Interviewer: What chemical problem does this site on NapD, a chaperone from Alphaproteobacteria, pose?

Designer: It consists mostly of strands, where nonpolar side chains lie among charged ones. A binder must cover the greasy surface without burying polar groups unpaired. All structures and outcomes here are computed, not measured, and real binding may differ.

Interviewer: The target sequence is: MNSSVHIASLVVQCRPEKLGQVQTAIAAEPGTEIHAADPAGKLVVVVETATEGAITDLSFRLGHTDGVLSCNLVYHAVDDGEAAPFQGSSA

The starting nanobody is: QVKLEESGGGLVQAGGSLRLSCAASGSTVSELVMGWFRQAPGKEREFVADIIGKRGYTYYADSVKGRFTIYRDNYKNTVYLQMNSLKPEDTAVYYCNANDLLRQEQYWGQGTQVTVSS

A model of the two together, with the target as the first chain:
């Protein structure tokens, strides 16, 4: 069974006056970090998950957070955890 | 304005090792997606590795997994690529890349030549 590691970045736009509340909500999410933010209410959130579906679920939850105007996936990398490379050698 | 300065390229025999460095100025490397790309003669530039987030999550191209390690030193504001078990097919110009996702801007270094002899 392959284990996967998903690393994703979400760009969150929120109302500037809600930035602190939105940062708190993001910090409460497992596997997340605020990678960058500005006072205008734009945040870059990096998340590590075991599945692609967890990224979708997070995006939905952040999109429904009070003060959030949009939440868009902008980076997604998958490490499939493939078994160690076969070292077949005819030599 | 982010500026990137690469170093550490050179000639090495197959099976050998090199460490590339990318010193950044104008922004903090932990706030950027820092990465390495490479371009062999006659080929398109291809992704090698990147590092993202304050926790330093890493991702590698399949062709280099297990042989290359990307890491950074936030104190020196520098990103490294440790290249082990080098193969002739690793021969390329290696470019440091910084991607500022907040501002949607990318920056590139000038490149450093890596040549792996058989």
């Amino acid at each position: 069974m392959n284990s996967s590691v998903h690393i994703a970045s979400l760009v969150v736009q929120c109302r500037p006056e809600k930035l602190g509340q939105v940062q708190t909500a993001i910090a409460a999410e497992p596997g997340t970090e605020i990678h960058a933010a500005d006072p205008a209410g734009k945040l870059v959130v990096v998340v590590e998950t075991a599945t692609e579906g967890a990224i979708t679920d997070l995006s939905f939850r952040l999109g429904h957070t009070d003060g959030v105007l949009s939440c868009n996936l902008v980076y997604h990398a998958v490490d499939d955890g493939e078994a160690a490379p076969f070292q077949g050698s005819s030599a | 304005q982010v500026k990137l300065e690469e170093s550490g390229g050179g000639l090495v025999q197959a099976g050998g090792s090199l460490r590339l460095s990318c010193a950044a100025s104008g922004s903090t490397v932990s706030e950027l997606v820092m990465g390495w790309f490479r371009q062999a003669p006659g080929k398109e530039r291809e992704f090698v590795a990147d590092i993202i987030g304050k926790r330093g999550y890493t991702y590698y191209a399949d062709s280099v997994k297990g042989r290359f390690t990307i890491y950074r030193d936030n104190y020196k504001n520098t990103v490294y690529l440790q290249m082990n078990s080098l193969k002739p097919e690793d021969t390329a110009v290696y470019y440091c890349n910084a991607n500022d996702l907040l501002r949607q801007e990318q920056y590139w270094g000038q490149g450093t030549q890596v040549t792996v002899s058989s």

Numbering is sequential along each chain, with no antibody scheme, and residues are the binder's unless assigned to the target. What does E31T+Q106E do?

Designer: E31 in CDR1 makes a backbone hydrogen bond with target H35; Q106 in CDR3 has no steady partner. Predicted binding stays about level. The variant's placement is uncertain, so contacts cannot explain why.

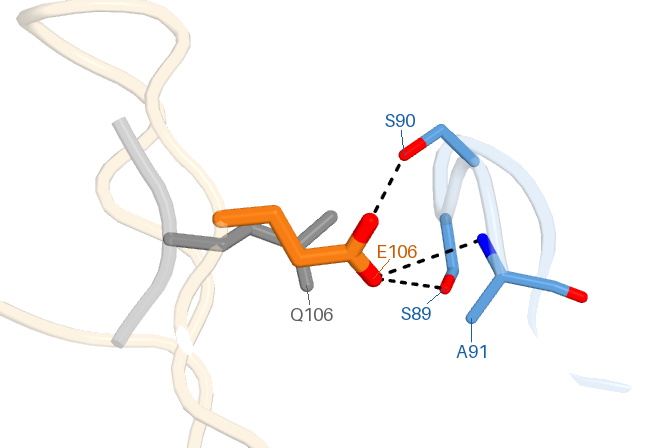
Q106E is shown with target S89, S90 and A91, with the old side chain gray, the new orange and the target blue. In every panel, a dashed line is a polar contact in that particular model; a bond that most other predictions lack is treated as absent in the text.

Interviewer: And M34V+R55S?

Designer: M34 has no regular contact, while R55 in CDR2 shares a backbone hydrogen bond with target E33. The pair is expected to hurt. No reliable arrangement emerges, and either change could be responsible.

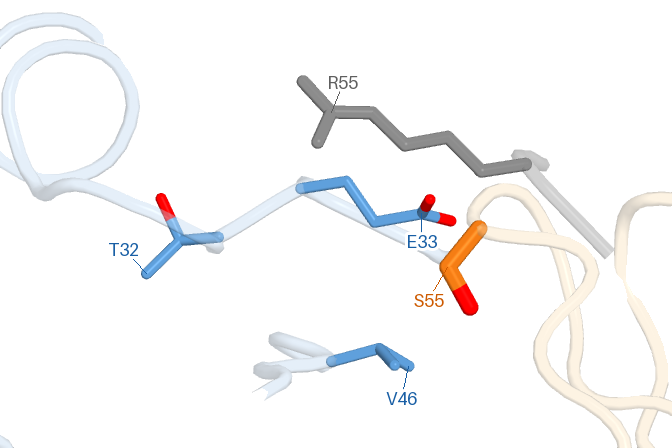
R55S is overlaid on the earlier pose beside target T32, E33 and V46.

Interviewer: What about T28P+V29I?

Designer: Neither CDR1 residue steadily touches NapD, and the modelled interaction is essentially unchanged. Their replacements also stay clear, although the binder shifts, bringing D62 near the similarly charged target E82.

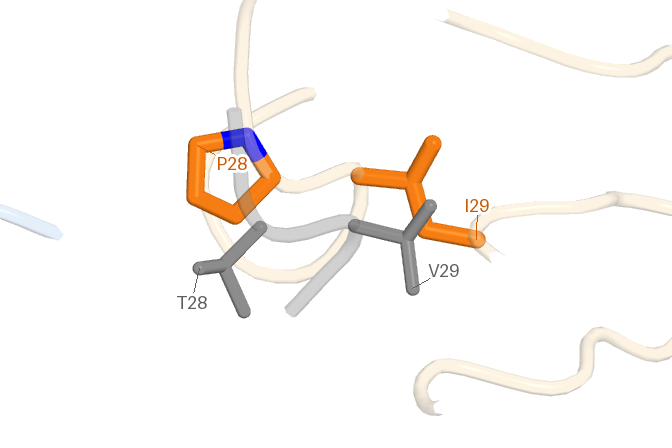
T28P+V29I is shown with no target residue close enough to draw.

Interviewer: How does G53A+R55K fare?

Designer: G53 grazes target E33, H35 and V46, near R55's backbone bond. This is a predicted loss, with no dependable placement. Position 53 may lack room for even a methyl group, but that change is not isolated.

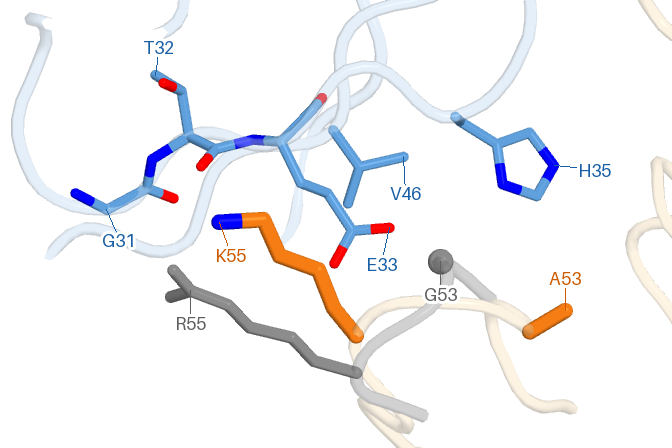
G53A+R55K is overlaid on the earlier pose near target E33, H35 and V46.

Interviewer: What happens with L32R+L101F+L102P?

Designer: L32 brushes target H35. In CDR3, L101 rests on target V44, while L102 covers target A36, A37, K42 and V44 and makes a backbone hydrogen bond with that lysine. The modelled interaction gets weaker. New contacts are uncertain; proline, lacking an amide hydrogen, might disrupt the backbone pairing.

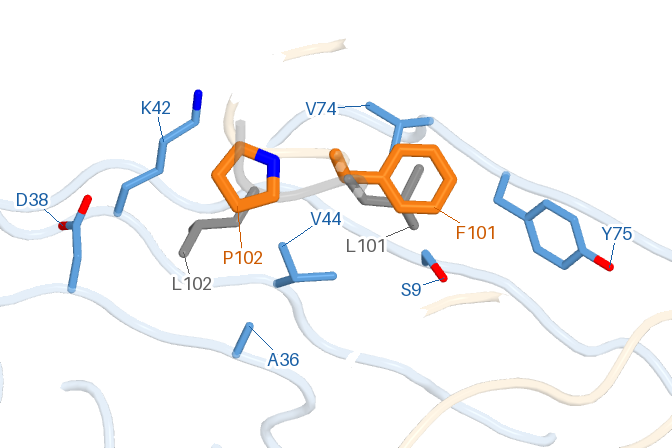
L101F+L102P is overlaid on the earlier pose near target A36, K42, V44 and Y75.

Interviewer: And G53L+Y57H+Y59H?

Designer: Besides G53's light contacts, Y57 lies against target I7, V46 and E48, and Y59 against target A77. These changes are predicted to diminish binding. The geometry is unresolved, but leucine may crowd CDR2, and histidines offer less nonpolar surface.

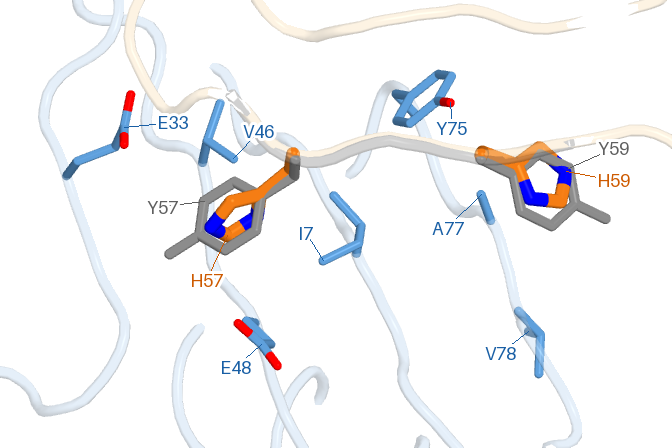
Y57H+Y59H is overlaid on the earlier pose near target I7, V46, E48 and A77.

Interviewer: What about N99R+L101F+Q106E?

Designer: Of these, only L101 has a steady partner, target V44. The result is a large predicted gain, making this the best design so far. F101 spans target S9, V44, V74 and Y75, R99 skims that tyrosine, and E106 stays clear. The binder shifts, losing E31's bond to target H35. The broader ring plausibly covers the strands better, though the three changes share the credit. If so, its companions probably caused the earlier loss involving L101F.

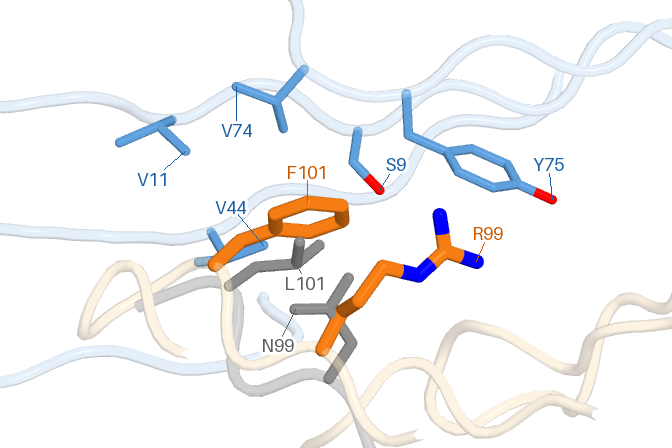
N99R+L101F appears with target S9, V11, V44, V74 and Y75.

Interviewer: Building on that, what does S30P+L102I do?

Designer: S30 has a backbone hydrogen bond with target H35, and L102 covers the patch around target A37. This is predicted to destabilize the complex greatly. P30 loses its bond; I102 keeps its own but no longer reaches target A37, and F101 leaves target S9. Both proline's constrained backbone and isoleucine's different branching may contribute.

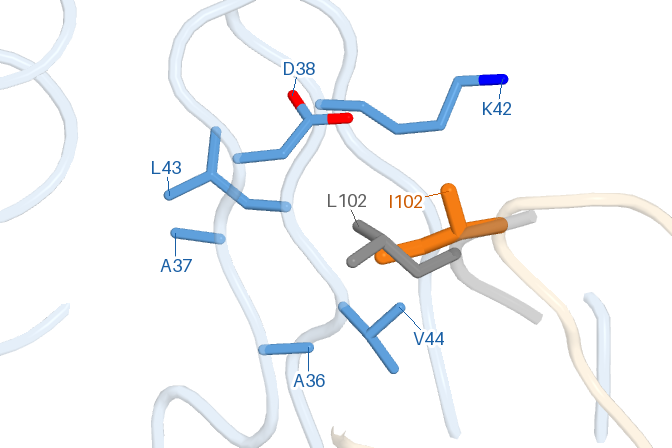
L102I appears with target A36, A37, K42 and V44.

Interviewer: And G53R+L102Y?

Designer: G53 lightly meets target E33, H35 and V46, and L102 occupies its usual patch. The modelled interaction gets much weaker, with no trustworthy placement. Both replacements are larger, so crowding is plausible.

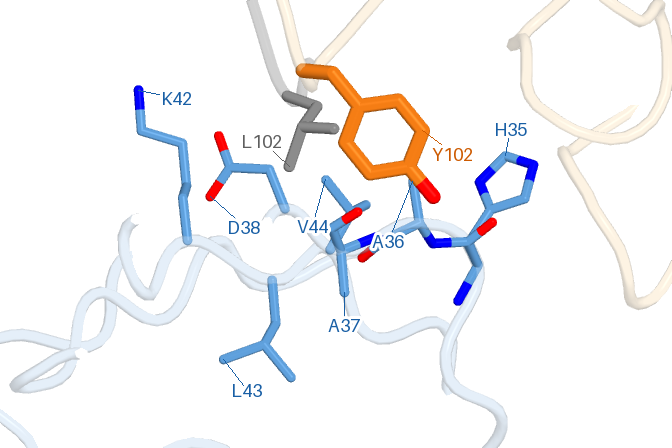
L102Y is overlaid on the earlier pose near target A36, A37, K42 and V44.

Interviewer: How about E31Q+D50Y+I52F?

Designer: E31 now only brushes target H35. D50 lies against target Y75 and hydrogen bonds to it, while I52 contacts target V46 and Y75. A large predicted loss follows. The new contacts are doubtful, but two added rings might overfill this area and remove a polar partner.

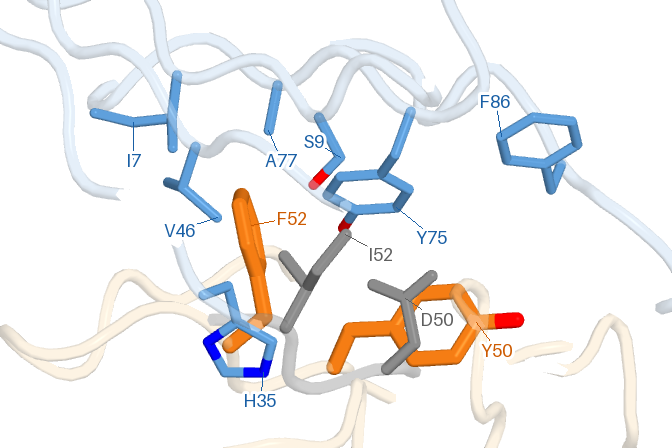
D50Y+I52F appears with target I7, V46 and Y75.

Interviewer: What does V33M+D50G do?

Designer: V33 grazes target H35, and D50 holds target Y75. This is expected to hurt badly, and the binder has no settled placement. Glycine cannot supply aspartate's side-chain hydrogen bond, though methionine's bulk could also matter.

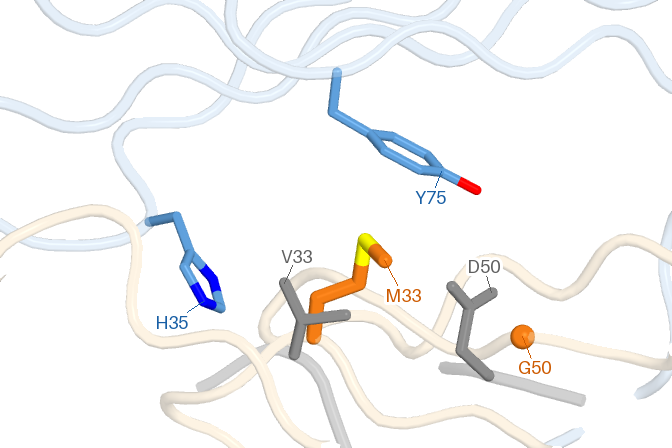
V33M+D50G appears with target H35 and Y75.

Interviewer: And V29I+L32I?

Designer: V29 has no steady partner, and L32 only skims target H35. The pair is predicted to boost binding and joins the best design so far. I32 gains a backbone hydrogen bond with that histidine, while I29 stays clear. Branching nearer the backbone may favor an extended shape at 32 that suits this bond.

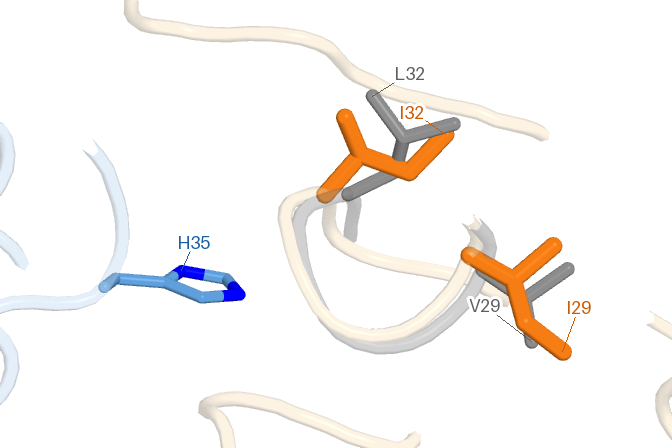
V29I+L32I appears with target H35.

Interviewer: From there, what about V33W+Y59V?

Designer: V33 lightly meets target H35 and Y75; Y59 stretches across target A77, V78 and D79. The changes are predicted to diminish binding sharply. W33 reaches target S9, H35, V44, V46 and Y75, and E31 regains its backbone bond. However, V59 retains only target A77, S30 and R55 lose their backbone bonds, and I52 leaves target V46. Tryptophan may win its contacts by displacing neighbors, while valine seems too short.

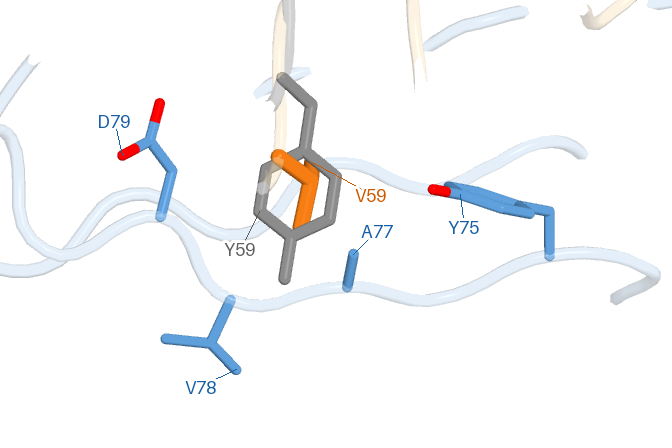
Y59V appears with target Y75, A77, V78 and D79.

Interviewer: What does D50Y+I52F do here?

Designer: D50 bonds to target Y75, and I52 now touches target I7, V46 and Y75. The modelled interaction gets far weaker, without a reliable arrangement. The pair therefore hurts in prediction even without E31Q, perhaps through crowding or the missing aspartate.

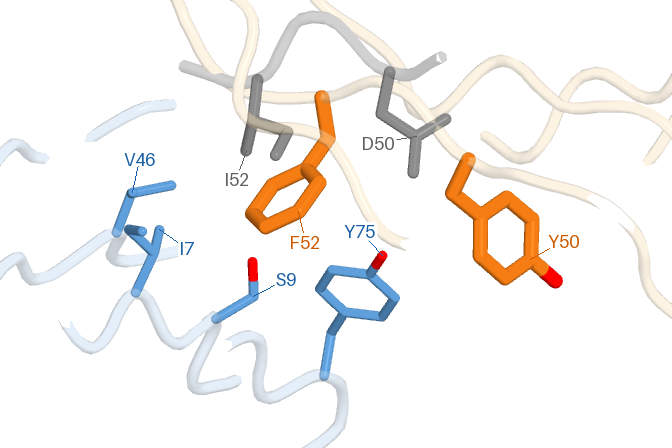
D50Y+I52F appears with target I7, S9, V46 and Y75.

Interviewer: And R55K+Q104E?

Designer: R55 rests against target E33 and keeps its backbone bond there; Q104 just reaches target K42. This is expected to help, giving the best design so far. K55 preserves both contacts, and E104 forms a salt bridge with target K42. That charge pairing is the likelier cause, though not isolated. Lysine's acceptance here also casts suspicion on G53A in the earlier pair.

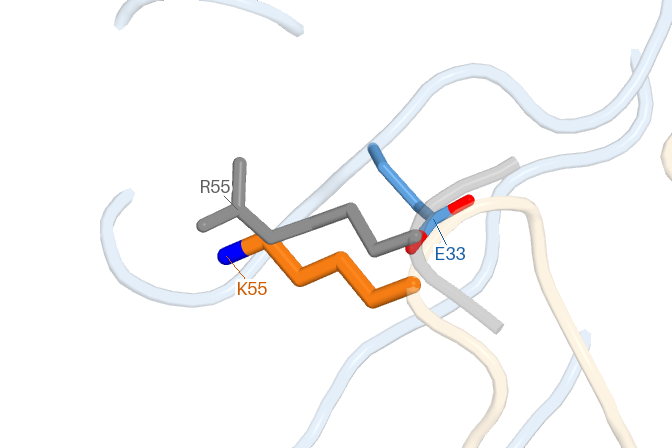
R55K appears with target E33.

Interviewer: What about D50A+K55N?

Designer: D50 engages target Y75, and K55 target E33. The predicted loss is large, and the placement uncertain. Alanine removes the carboxylate, a plausible cause since every design replacing D50 fares poorly, though always alongside other changes.

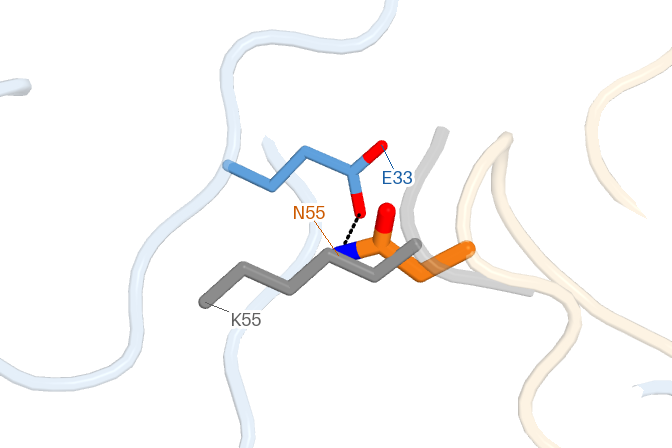
K55N appears with target E33.

Interviewer: Which design is best overall?

Designer: The one carrying V29I+L32I+R55K+N99R+L101F+Q104E+Q106E, a large predicted gain over the start. Its confidently modelled interface also includes a salt bridge from framework K65 to target D79.

Its sequence is: QVKLEESGGGLVQAGGSLRLSCAASGSTISEIVMGWFRQAPGKEREFVADIIGKKGYTYYADSVKGRFTIYRDNYKNTVYLQMNSLKPEDTAVYYCNARDFLREEEYWGQGTQVTVSS

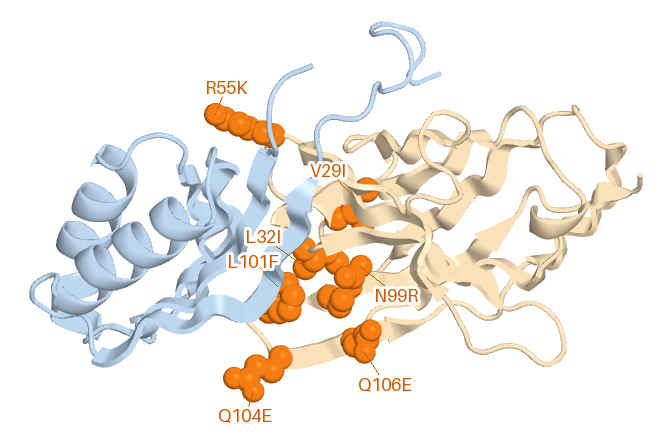
The whole complex shows the target pale blue and the binder pale orange, with side chains that differ from the start as orange spheres.

Interviewer: So what does this target want from a binder?

Designer: The predictions favor backbone hydrogen bonds from S30 and I32 to target H35, and from K54 and K55 to target E33, with either lysine or arginine serving at 55. Across the strands, they favor aliphatic side chains at I52 and L102 and aromatic rings at Y57, Y59 and F101. Polar partners complete the fit: D50 for target Y75, E104 for target K42, and K65 for target D79.

They disfavor designs that replace D50 or G53, enlarge 33 or 52, shrink the tyrosines, put a short polar residue at 55 or proline at 30, or reshape L102. Those changes all come in combinations, so each individual warning remains an inference.